Mutating a nanobody against a Neisseria periplasmic protein

Target, a periplasmic protein from Neisseria sp. 3986 (possibly one domain of it): MKKTFTALLISAAAASPLAMAKDVNIAENTSGLPAAQVENIARAAMALGAKEPLVIQKSADGVRISGSDSAVCQVKLSQDANPKILNVSCKK

Starting nanobody, numbered sequentially along the chain: QVQLVESGGGLVQPGRSLRLSCAASGYSVSDYSRAWYRQAPGKQRELVASIFISGQINYADSVKGRFTISRDNGKNTVYLQMNSLKPEDTAVYYCNVFGSDYWGQGTQVTVSS

The two are predicted to dock like this:
């Protein structure tokens, strides 16, 4: 006789920081920033209306992000060792 | 260690209002840009509103004119005033340090008749 042992998987619904579900499509990145920071900045531009694929270029005080829909976002970054997003301005 | 705690969610009827709060510990609210995101079941998380260090504010088109983001530096707290709520606003709302991996645990907002 065979007894089937059903393991009860208790999966806690993750309520902590929800993982972003997918990678951002970046066609070009010349910013020189670390990849994790670039991804966060790209998601910020997409949240404000830029459409993939994105082109990310260094600018005088941060980065400029161009979307496929002609949206252009200027991301202003602080000048310290751990740059913070100071402002994001997007225009079509 | 940075911690964000959301509060103020609940179940309300369409057309009613709620005010969400995001209290921060470990740093000042004026030192970082903040955002509210929301995620409905089966959908991707979306930006709702942001308030930048510069004082600039942005809203998603779906909430403009109904939602207002604000901050109180003395209480180290960012708020989201949600007026004229619709069933489509039903979601878990998350506070975030904009452009970062620092997230709160979320607060449920349910708009249902």
């Amino acid at each position: 006789m065979k007894k089937t042992f059903t393991a009860l998987l208790i999966s806690a619904a993750a309520a902590s920081p929800l993982a972003m579900a997918k990678d951002v499509n970046i066609a070009e990145n010349t910013s020189g920033l670390p990849a994790a920071q670039v991804e966060n900045i790209a998601r910020a531009a997409m949240a404000l209306g830029a459409k993939e694929p994105l082109v990310i270029q260094k600018s005088a005080d941060g980065v400029r992000i161009s979307g496929s829909d002609s949206a252009v976002c200027q991301v202003k970054l602080s000048q310290d060792a751990n740059p913070k997003i100071l402002n994001v301005s997007c225009k079509k | 260690q940075v911690q964000l705690v959301e509060s103020g969610g609940g179940l309300v009827q369409p057309g009613r209002s709620l005010r969400l709060s995001c209290a921060a510990s470990g740093y000042s609210v004026s030192d970082y840009s903040r955002a509210w995101y929301r995620q409905a079941p089966g959908k991707q998380r979306e930006l709702v509103a942001s308030i930048f260090i510069s004082g600039q504010i942005n809203y998603a088109d779906s909430v403009k004119g109904r939602f207002t983001i604000s901050r109180d530096n003395g209480k180290n707290t960012v708020y989201l005033q949600m007026n004229s709520l619709k069933p489509e606003d039903t979601a878990v709302y998350y506070c975030n340090v904009f452009g970062s991996d620092y997230w709160g645990q979320g607060t449920q907002v349910t708009v249902s008749s």

All structures and binding outcomes described here are computed by a model, and none has been measured.

Step 1. Binder S54, in CDR2, shares a backbone hydrogen bond with target L86, while binder N58 only grazes target L48 and V88. Do S to T at position 54 and N to H at position 58 together raise binding? Prediction: They do. T54 keeps the bond, adds another to the backbone of target L86 and packs against that residue, while H58 rests on target L48. The pose shifts, and binder F52 loses touch with target L86. Closer packing probably helps, though neither mutation can be credited alone. Both enter the parent sequence, on which the next step builds.

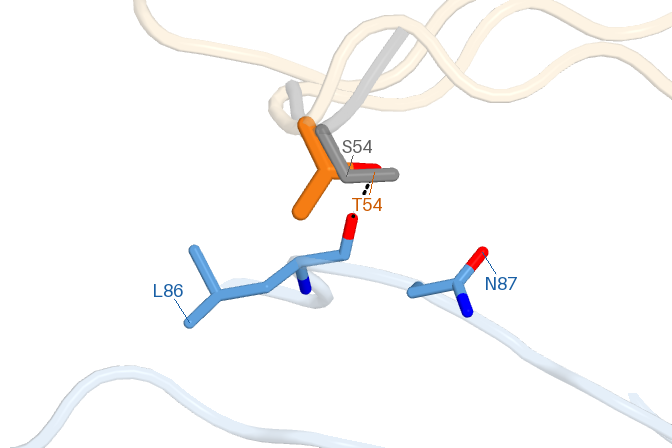
S to T at position 54 beside target L86 and N87, with the old side chain gray, the new one orange and target residues blue. Throughout, dashed lines are the polar contacts of just the one model drawn; the text follows the consensus of the predictions, so the two can differ.

Step 2. Binder F98, in CDR3, lies against the target's helical residues A44 and L48. Is binding preserved, improved or reduced following F to E at position 98? Prediction: Preserved. The binder repositions, and E98 only brushes target A44 and I85, suggesting that the aromatic ring is dispensable. The parent sequence stays as it is.

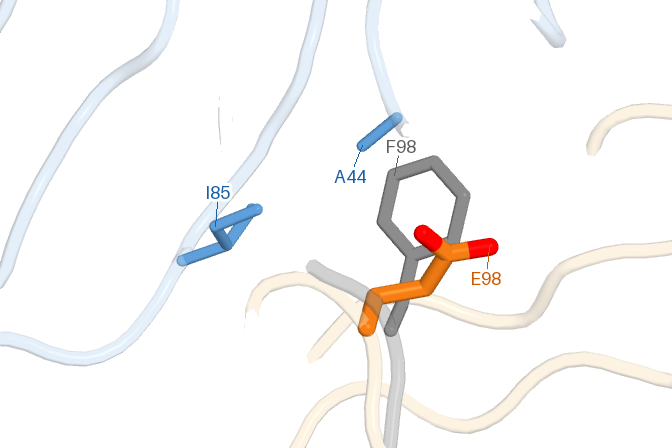
F to E at position 98 near target A44 and I85, with the old binder overlaid on the new pose.

Step 3. Binder F52, in CDR2, packs against target strand residues N87 and V88, and binder F98 against target A44 and L48. With F to E at position 52 and F to Q at position 98, is the nanobody a weaker or stronger partner? Prediction: Much weaker, it appears. No reliable bound arrangement emerges. Since position 98 can do without its ring in step 2, replacing the hydrophobic F52 with a charge is the likelier cause. Neither mutation is kept.

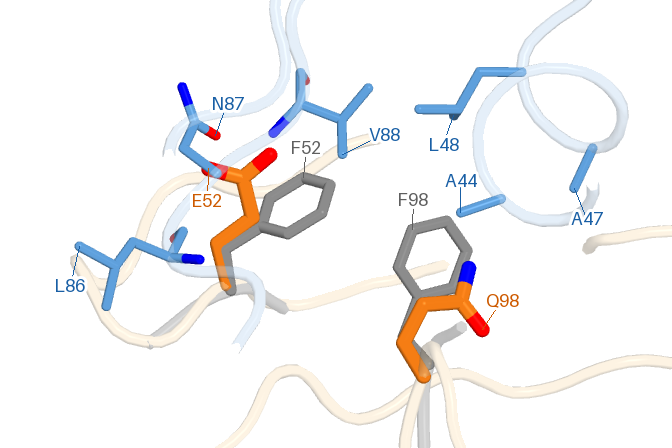
F to E at position 52 and F to Q at position 98, overlaid on the parent pose near target A44, L48, N87 and V88.

Step 4. Binder Q56, in CDR2, hydrogen-bonds to target N87, and binder F98 still touches target A44 and L48. Do Q to N at position 56 and F to E at position 98 leave binding intact? Prediction: Yes, and they improve it. In a shifted pose, N56 both bonds to and packs against target N87, E98 touches target A44, and binder D31 gains a backbone hydrogen bond with target K84. Because E98 alone is neutral, the gain points to N56, whose shorter amide may fit the strand more snugly. Both join the parent sequence.

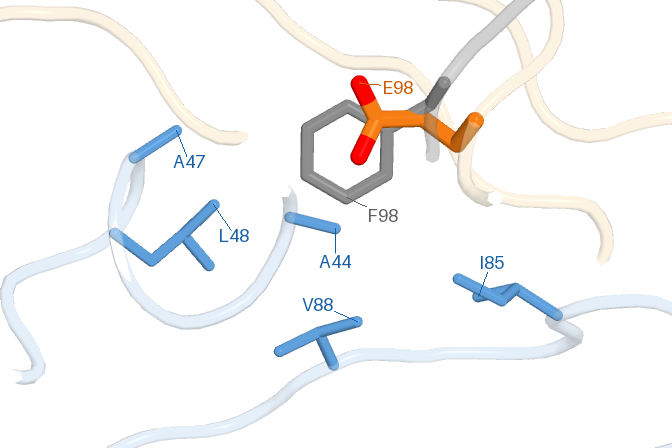
F to E at position 98, with target A44, A47, L48, I85 and V88.

Step 5. Binder S33, in CDR1, hydrogen-bonds to the backbone of target I85. Does S to D at position 33 raise binding? Prediction: It doesn't; it lowers it sharply. The model cannot place the variant with confidence. Aspartate lacks serine's hydrogen-bond donor, and its charge may be poorly tolerated so near the target backbone. S33 stays.

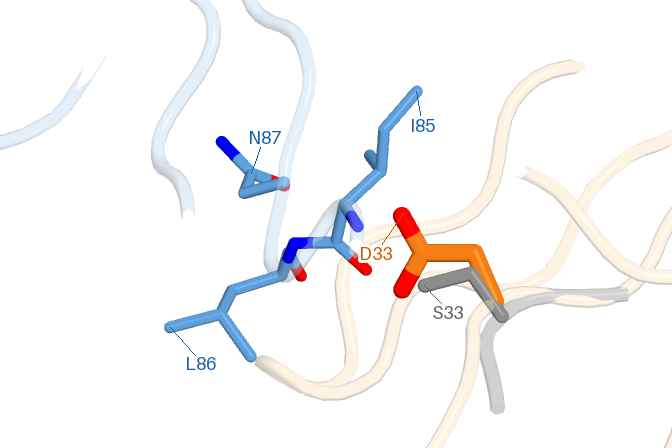
S to D at position 33, overlaid on the parent pose near target I85, L86 and N87.

Step 6. Binder N56 sits against target N87 and hydrogen-bonds to it. Is binding preserved, improved or reduced following N to F at position 56? Prediction: Greatly reduced. No dependable complex is found. A phenyl ring cannot reproduce the amide's hydrogen bond and may be too bulky here. The parent sequence keeps N56.

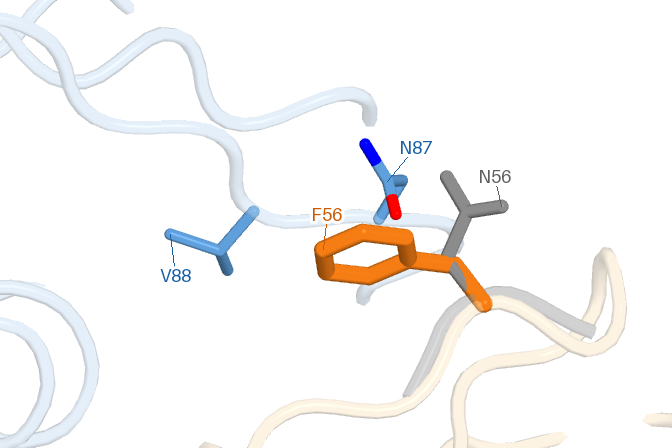
N to F at position 56, overlaid on the parent pose near target N87 and V88.

Step 7. Binder G99, in CDR3, makes only glancing contact with target N40, I41 and I85. Does G to S at position 99 make a weaker or stronger partner? Prediction: Stronger, it appears. S99 packs against target N40 and A44 and forms a backbone hydrogen bond with target R43. As the pose moves, binder E98 gains hydrogen bonds with target N40 and I85 and packs against the latter, while binder S33 and T54 lose bonds to target I85 and N87, respectively. Better seating of CDR3 on the helix probably outweighs those losses. S99 is carried forward.

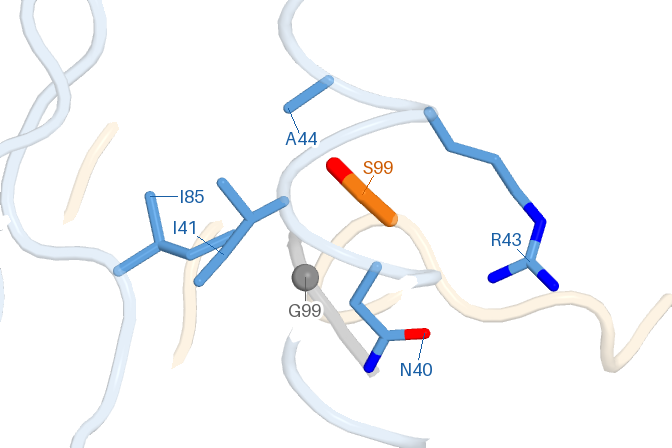
G to S at position 99, with target N40, I41, R43, A44 and I85.

Step 8. Binder F52 covers target I85, N87 and V88, while binder I53 packs against target L86 and bonds to it backbone to backbone. Do F to L at position 52 and I to V at position 53 leave binding intact? Prediction: No, they impair it severely. The variant's placement becomes uncertain. Both replacements are hydrophobic but smaller, so size and shape may matter at one or both positions. Neither is kept.

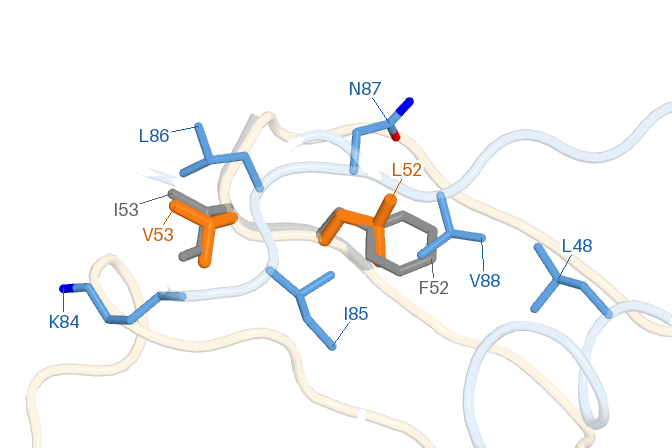
F to L at position 52 and I to V at position 53, overlaid on the parent pose near target K84 through V88.

Step 9. Binder F52 and N56 both touch target N87, the ring also reaching target I85 and V88 and the amide supplying a hydrogen bond. Do F to V at position 52 and N to L at position 56 raise binding? Prediction: They don't; they lower it greatly. The model settles on no convincing complex. Valine offers less packing surface and leucine has no amide, so either could be responsible. The parent sequence is unchanged.

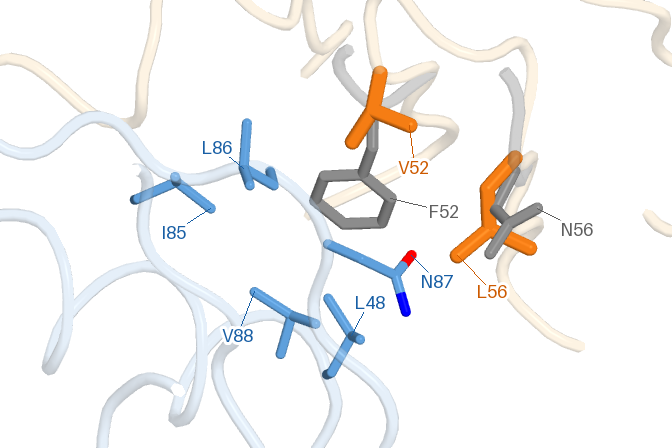
F to V at position 52 and N to L at position 56, overlaid on the parent pose near target I85 through V88.

Step 10. Binder S50, in CDR2, has no consistent contact with the target. Is binding preserved, improved or reduced following S to G at position 50? Prediction: Greatly reduced. G50 makes no lasting contact either, but the pose changes and binder I53 and T54 both lose their backbone pairing with target L86. Serine may support the shape of CDR2, which the more flexible glycine could loosen. S50 stays.

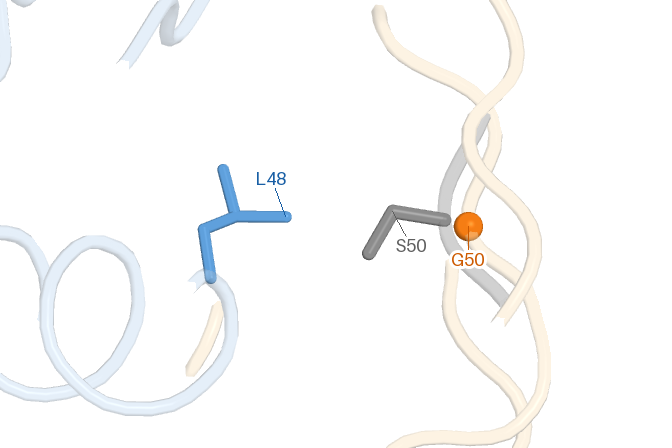
S to G at position 50, with target L48.

Step 11. Binder I53 holds target L86 through packing and a backbone hydrogen bond, while binder S100, in CDR3, skims target N40 and R43. With I to M at position 53 and S to N at position 100, is the nanobody a weaker or stronger partner? Prediction: Far weaker, it appears. M53 keeps the packing but not the bond, and N100 only grazes target N40. Binder E98 loses its bond with target N40, and binder S99 its hold on target N40 and R43. Both loops seem disturbed, with each mutation's share unclear. Both are dropped.

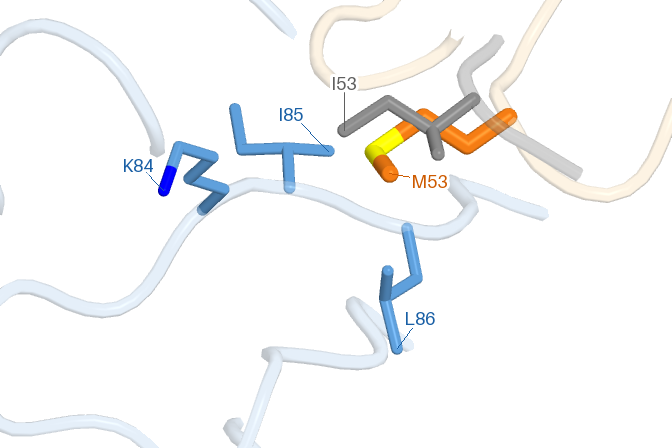
I to M at position 53, with target K84, I85 and L86.

Step 12. Binder S99 contacts target N40, R43 and A44. Binder D101, also in CDR3, forms a salt bridge with target R43 but lies near the like-charged target E39. Do S to D at position 99 and D to Q at position 101 leave binding intact? Prediction: No, they impair it badly. No trustworthy pose results. Glutamine cannot form the salt bridge, and a charge at position 99 may sit poorly against the helix. Neither is adopted.

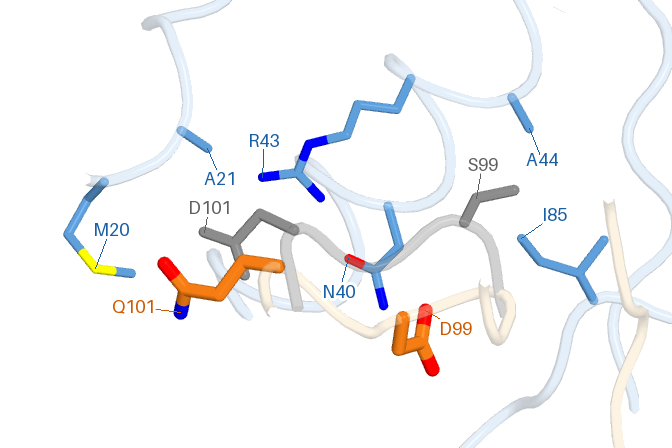
S to D at position 99 and D to Q at position 101, overlaid on the parent pose near target N40, R43 and A44.

Step 13. Binder R34, in CDR1, makes no stable contact with the target. Does R to N at position 34 raise binding? Prediction: It does. The pose shifts, but N34 has no regular partner on the target either, so the contacts do not explain the gain. N34 enters the parent sequence.

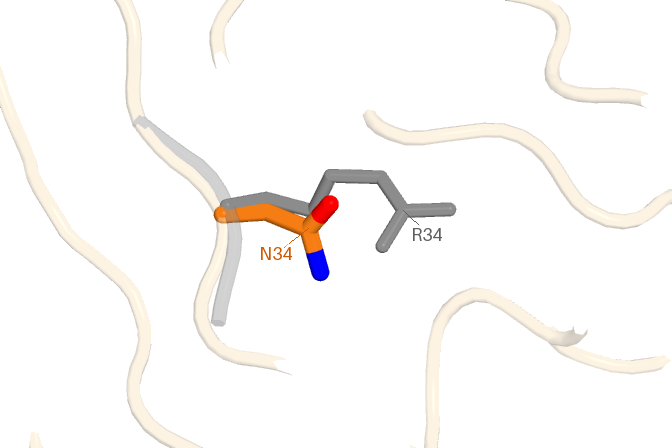
R to N at position 34, with the old binder overlaid on the new pose and no target residue close enough to draw.

Step 14. Binder S99 lies against target N40 and A44 and has a backbone hydrogen bond with target R43. Is binding preserved, improved or reduced following S to K at position 99? Prediction: Sharply reduced. The binder cannot be positioned reliably. Repulsion between lysine and target R43 is a plausible reason, as is the cost of burying a charge. The mutation is discarded.

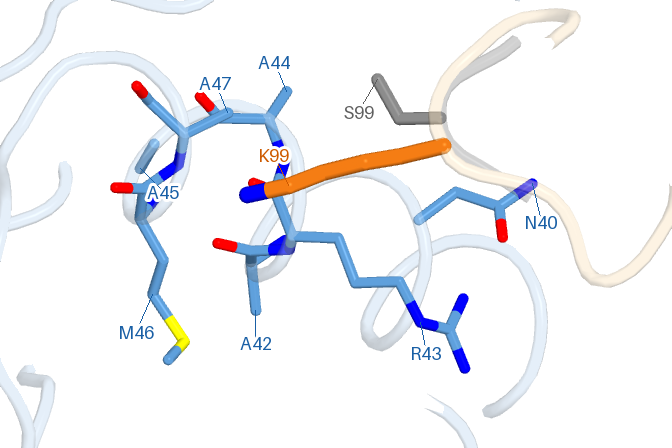
S to K at position 99, overlaid on the parent pose near target N40, R43, A44 and A47.

Step 15. Binder E98 hydrogen-bonds with target N40 and I85 and packs against the latter, while binder D101 pairs with target R43. Do E to Y at position 98 and D to G at position 101 make a weaker or stronger partner? Prediction: Much weaker, it appears. In an altered pose, Y98 rests on target A44 and G101 has no lasting contact. Binder S99 lets go of target N40 and R43, and binder F52 of target I85. Losing CDR3's polar links is the likely cost. The parent sequence stands.

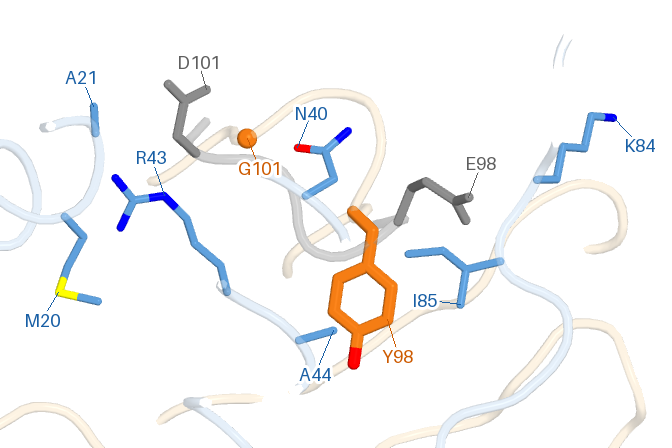
E to Y at position 98 and D to G at position 101, with target N40, R43, A44 and I85.

Step 16. Binder E98 again starts out bonded to target N40 and I85, and binder D101 to target R43. Do E to F at position 98 and D to N at position 101 leave binding intact? Prediction: No, they impair it. F98 packs against target A44, L48 and I85, but N101 disengages. As the pose moves, binder F52 trades target I85 for L48, binder Y37 leaves target A47, and binder T54 loses a bond to target L86. The added packing apparently cannot repay the lost salt bridge and hydrogen bonds. Neither mutation is kept.

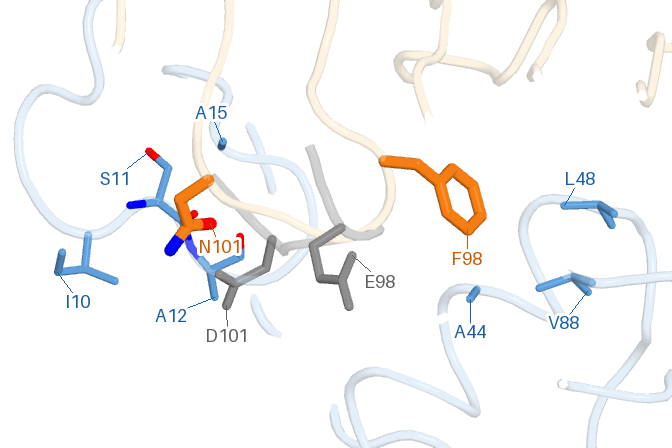
E to F at position 98 and D to N at position 101, with target residues including A44, L48 and V88.

Step 17. Binder H58 rests on target L48, and binder S99 engages target N40, R43 and A44. Do H to N at position 58 and S to N at position 99 raise binding? Prediction: They don't; they lower it greatly. The pose shifts, yet both asparagines keep their predecessors' contacts, which leaves the drop unexplained. The parent sequence is unchanged.

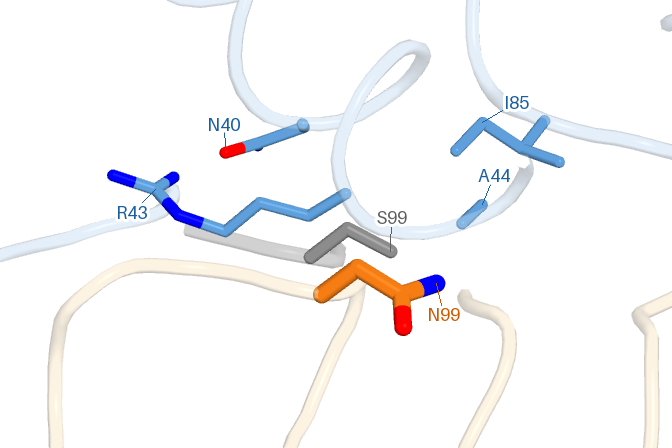
S to N at position 99, with target N40, R43, A44 and I85.

Step 18. Binder S30, in CDR1, has no persistent target contact, while binder S99 packs against target N40 and A44 and bonds with target R43. Is binding preserved, improved or reduced following S to I at position 30 and S to F at position 99? Prediction: Improved. In a shifted pose, F99 keeps the backbone bond with target R43 and covers target A44 and A47, while I30 gains no steady contact. The small, nonpolar alanines may offer the ring a good resting place, though an indirect effect of I30 cannot be excluded. Both are kept.

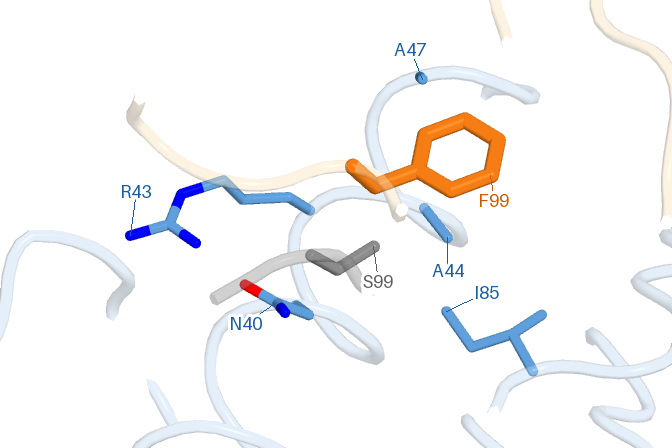
S to F at position 99, with target N40, R43, A44, A47 and I85.

The best design overall comes from step 18 and is predicted to bind far better than the starting nanobody. It carries the new residues I30, N34, T54, N56, H58, E98 and F99, and its interface is modelled with confidence.

Final sequence: QVQLVESGGGLVQPGRSLRLSCAASGYSVIDYSNAWYRQAPGKQRELVASIFITGNIHYADSVKGRFTISRDNGKNTVYLQMNSLKPEDTAVYYCNVEFSDYWGQGTQVTVSS

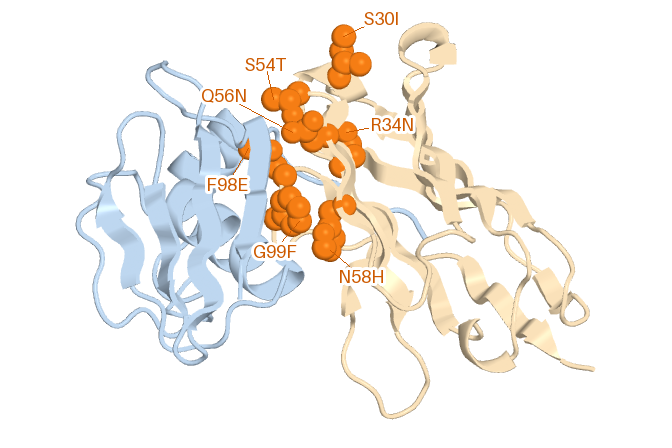
The whole final complex, with the target pale blue, the binder pale orange and side chains that differ from the start as orange spheres.

The predictions favor a binder that grips both the target's loop and strand from K84 to V88 and its helical face from N40 to L48. Along the first, binder I53 and T54 pair backbone to backbone with target L86. Around that pairing, the favored binder side chains are an aromatic ring at 52, branched isoleucine and threonine at 53 and 54, a short amide at 56 for target N87, and a small hydroxyl at 33, which in the final model again bonds to the backbone of target I85.

On the helical face, the predictions favor histidine at binder position 58 against target L48, glutamate at 98 linking target N40 and I85, phenylalanine at 99 over target A44 and A47, and aspartate at 101 opposite target R43. Binder framework residues Y37 and L47 add hydrophobic packing.

The predictions disfavor aspartate at binder position 33, a hydrophobic replacement at 56 and a charge at 99. Variants that give up F52, I53 or D101 also fare worse, although those positions change only in paired mutations. Residues without direct contacts deserve care too, since glycine at 50 greatly lowers predicted binding while asparagine at 34 raises it.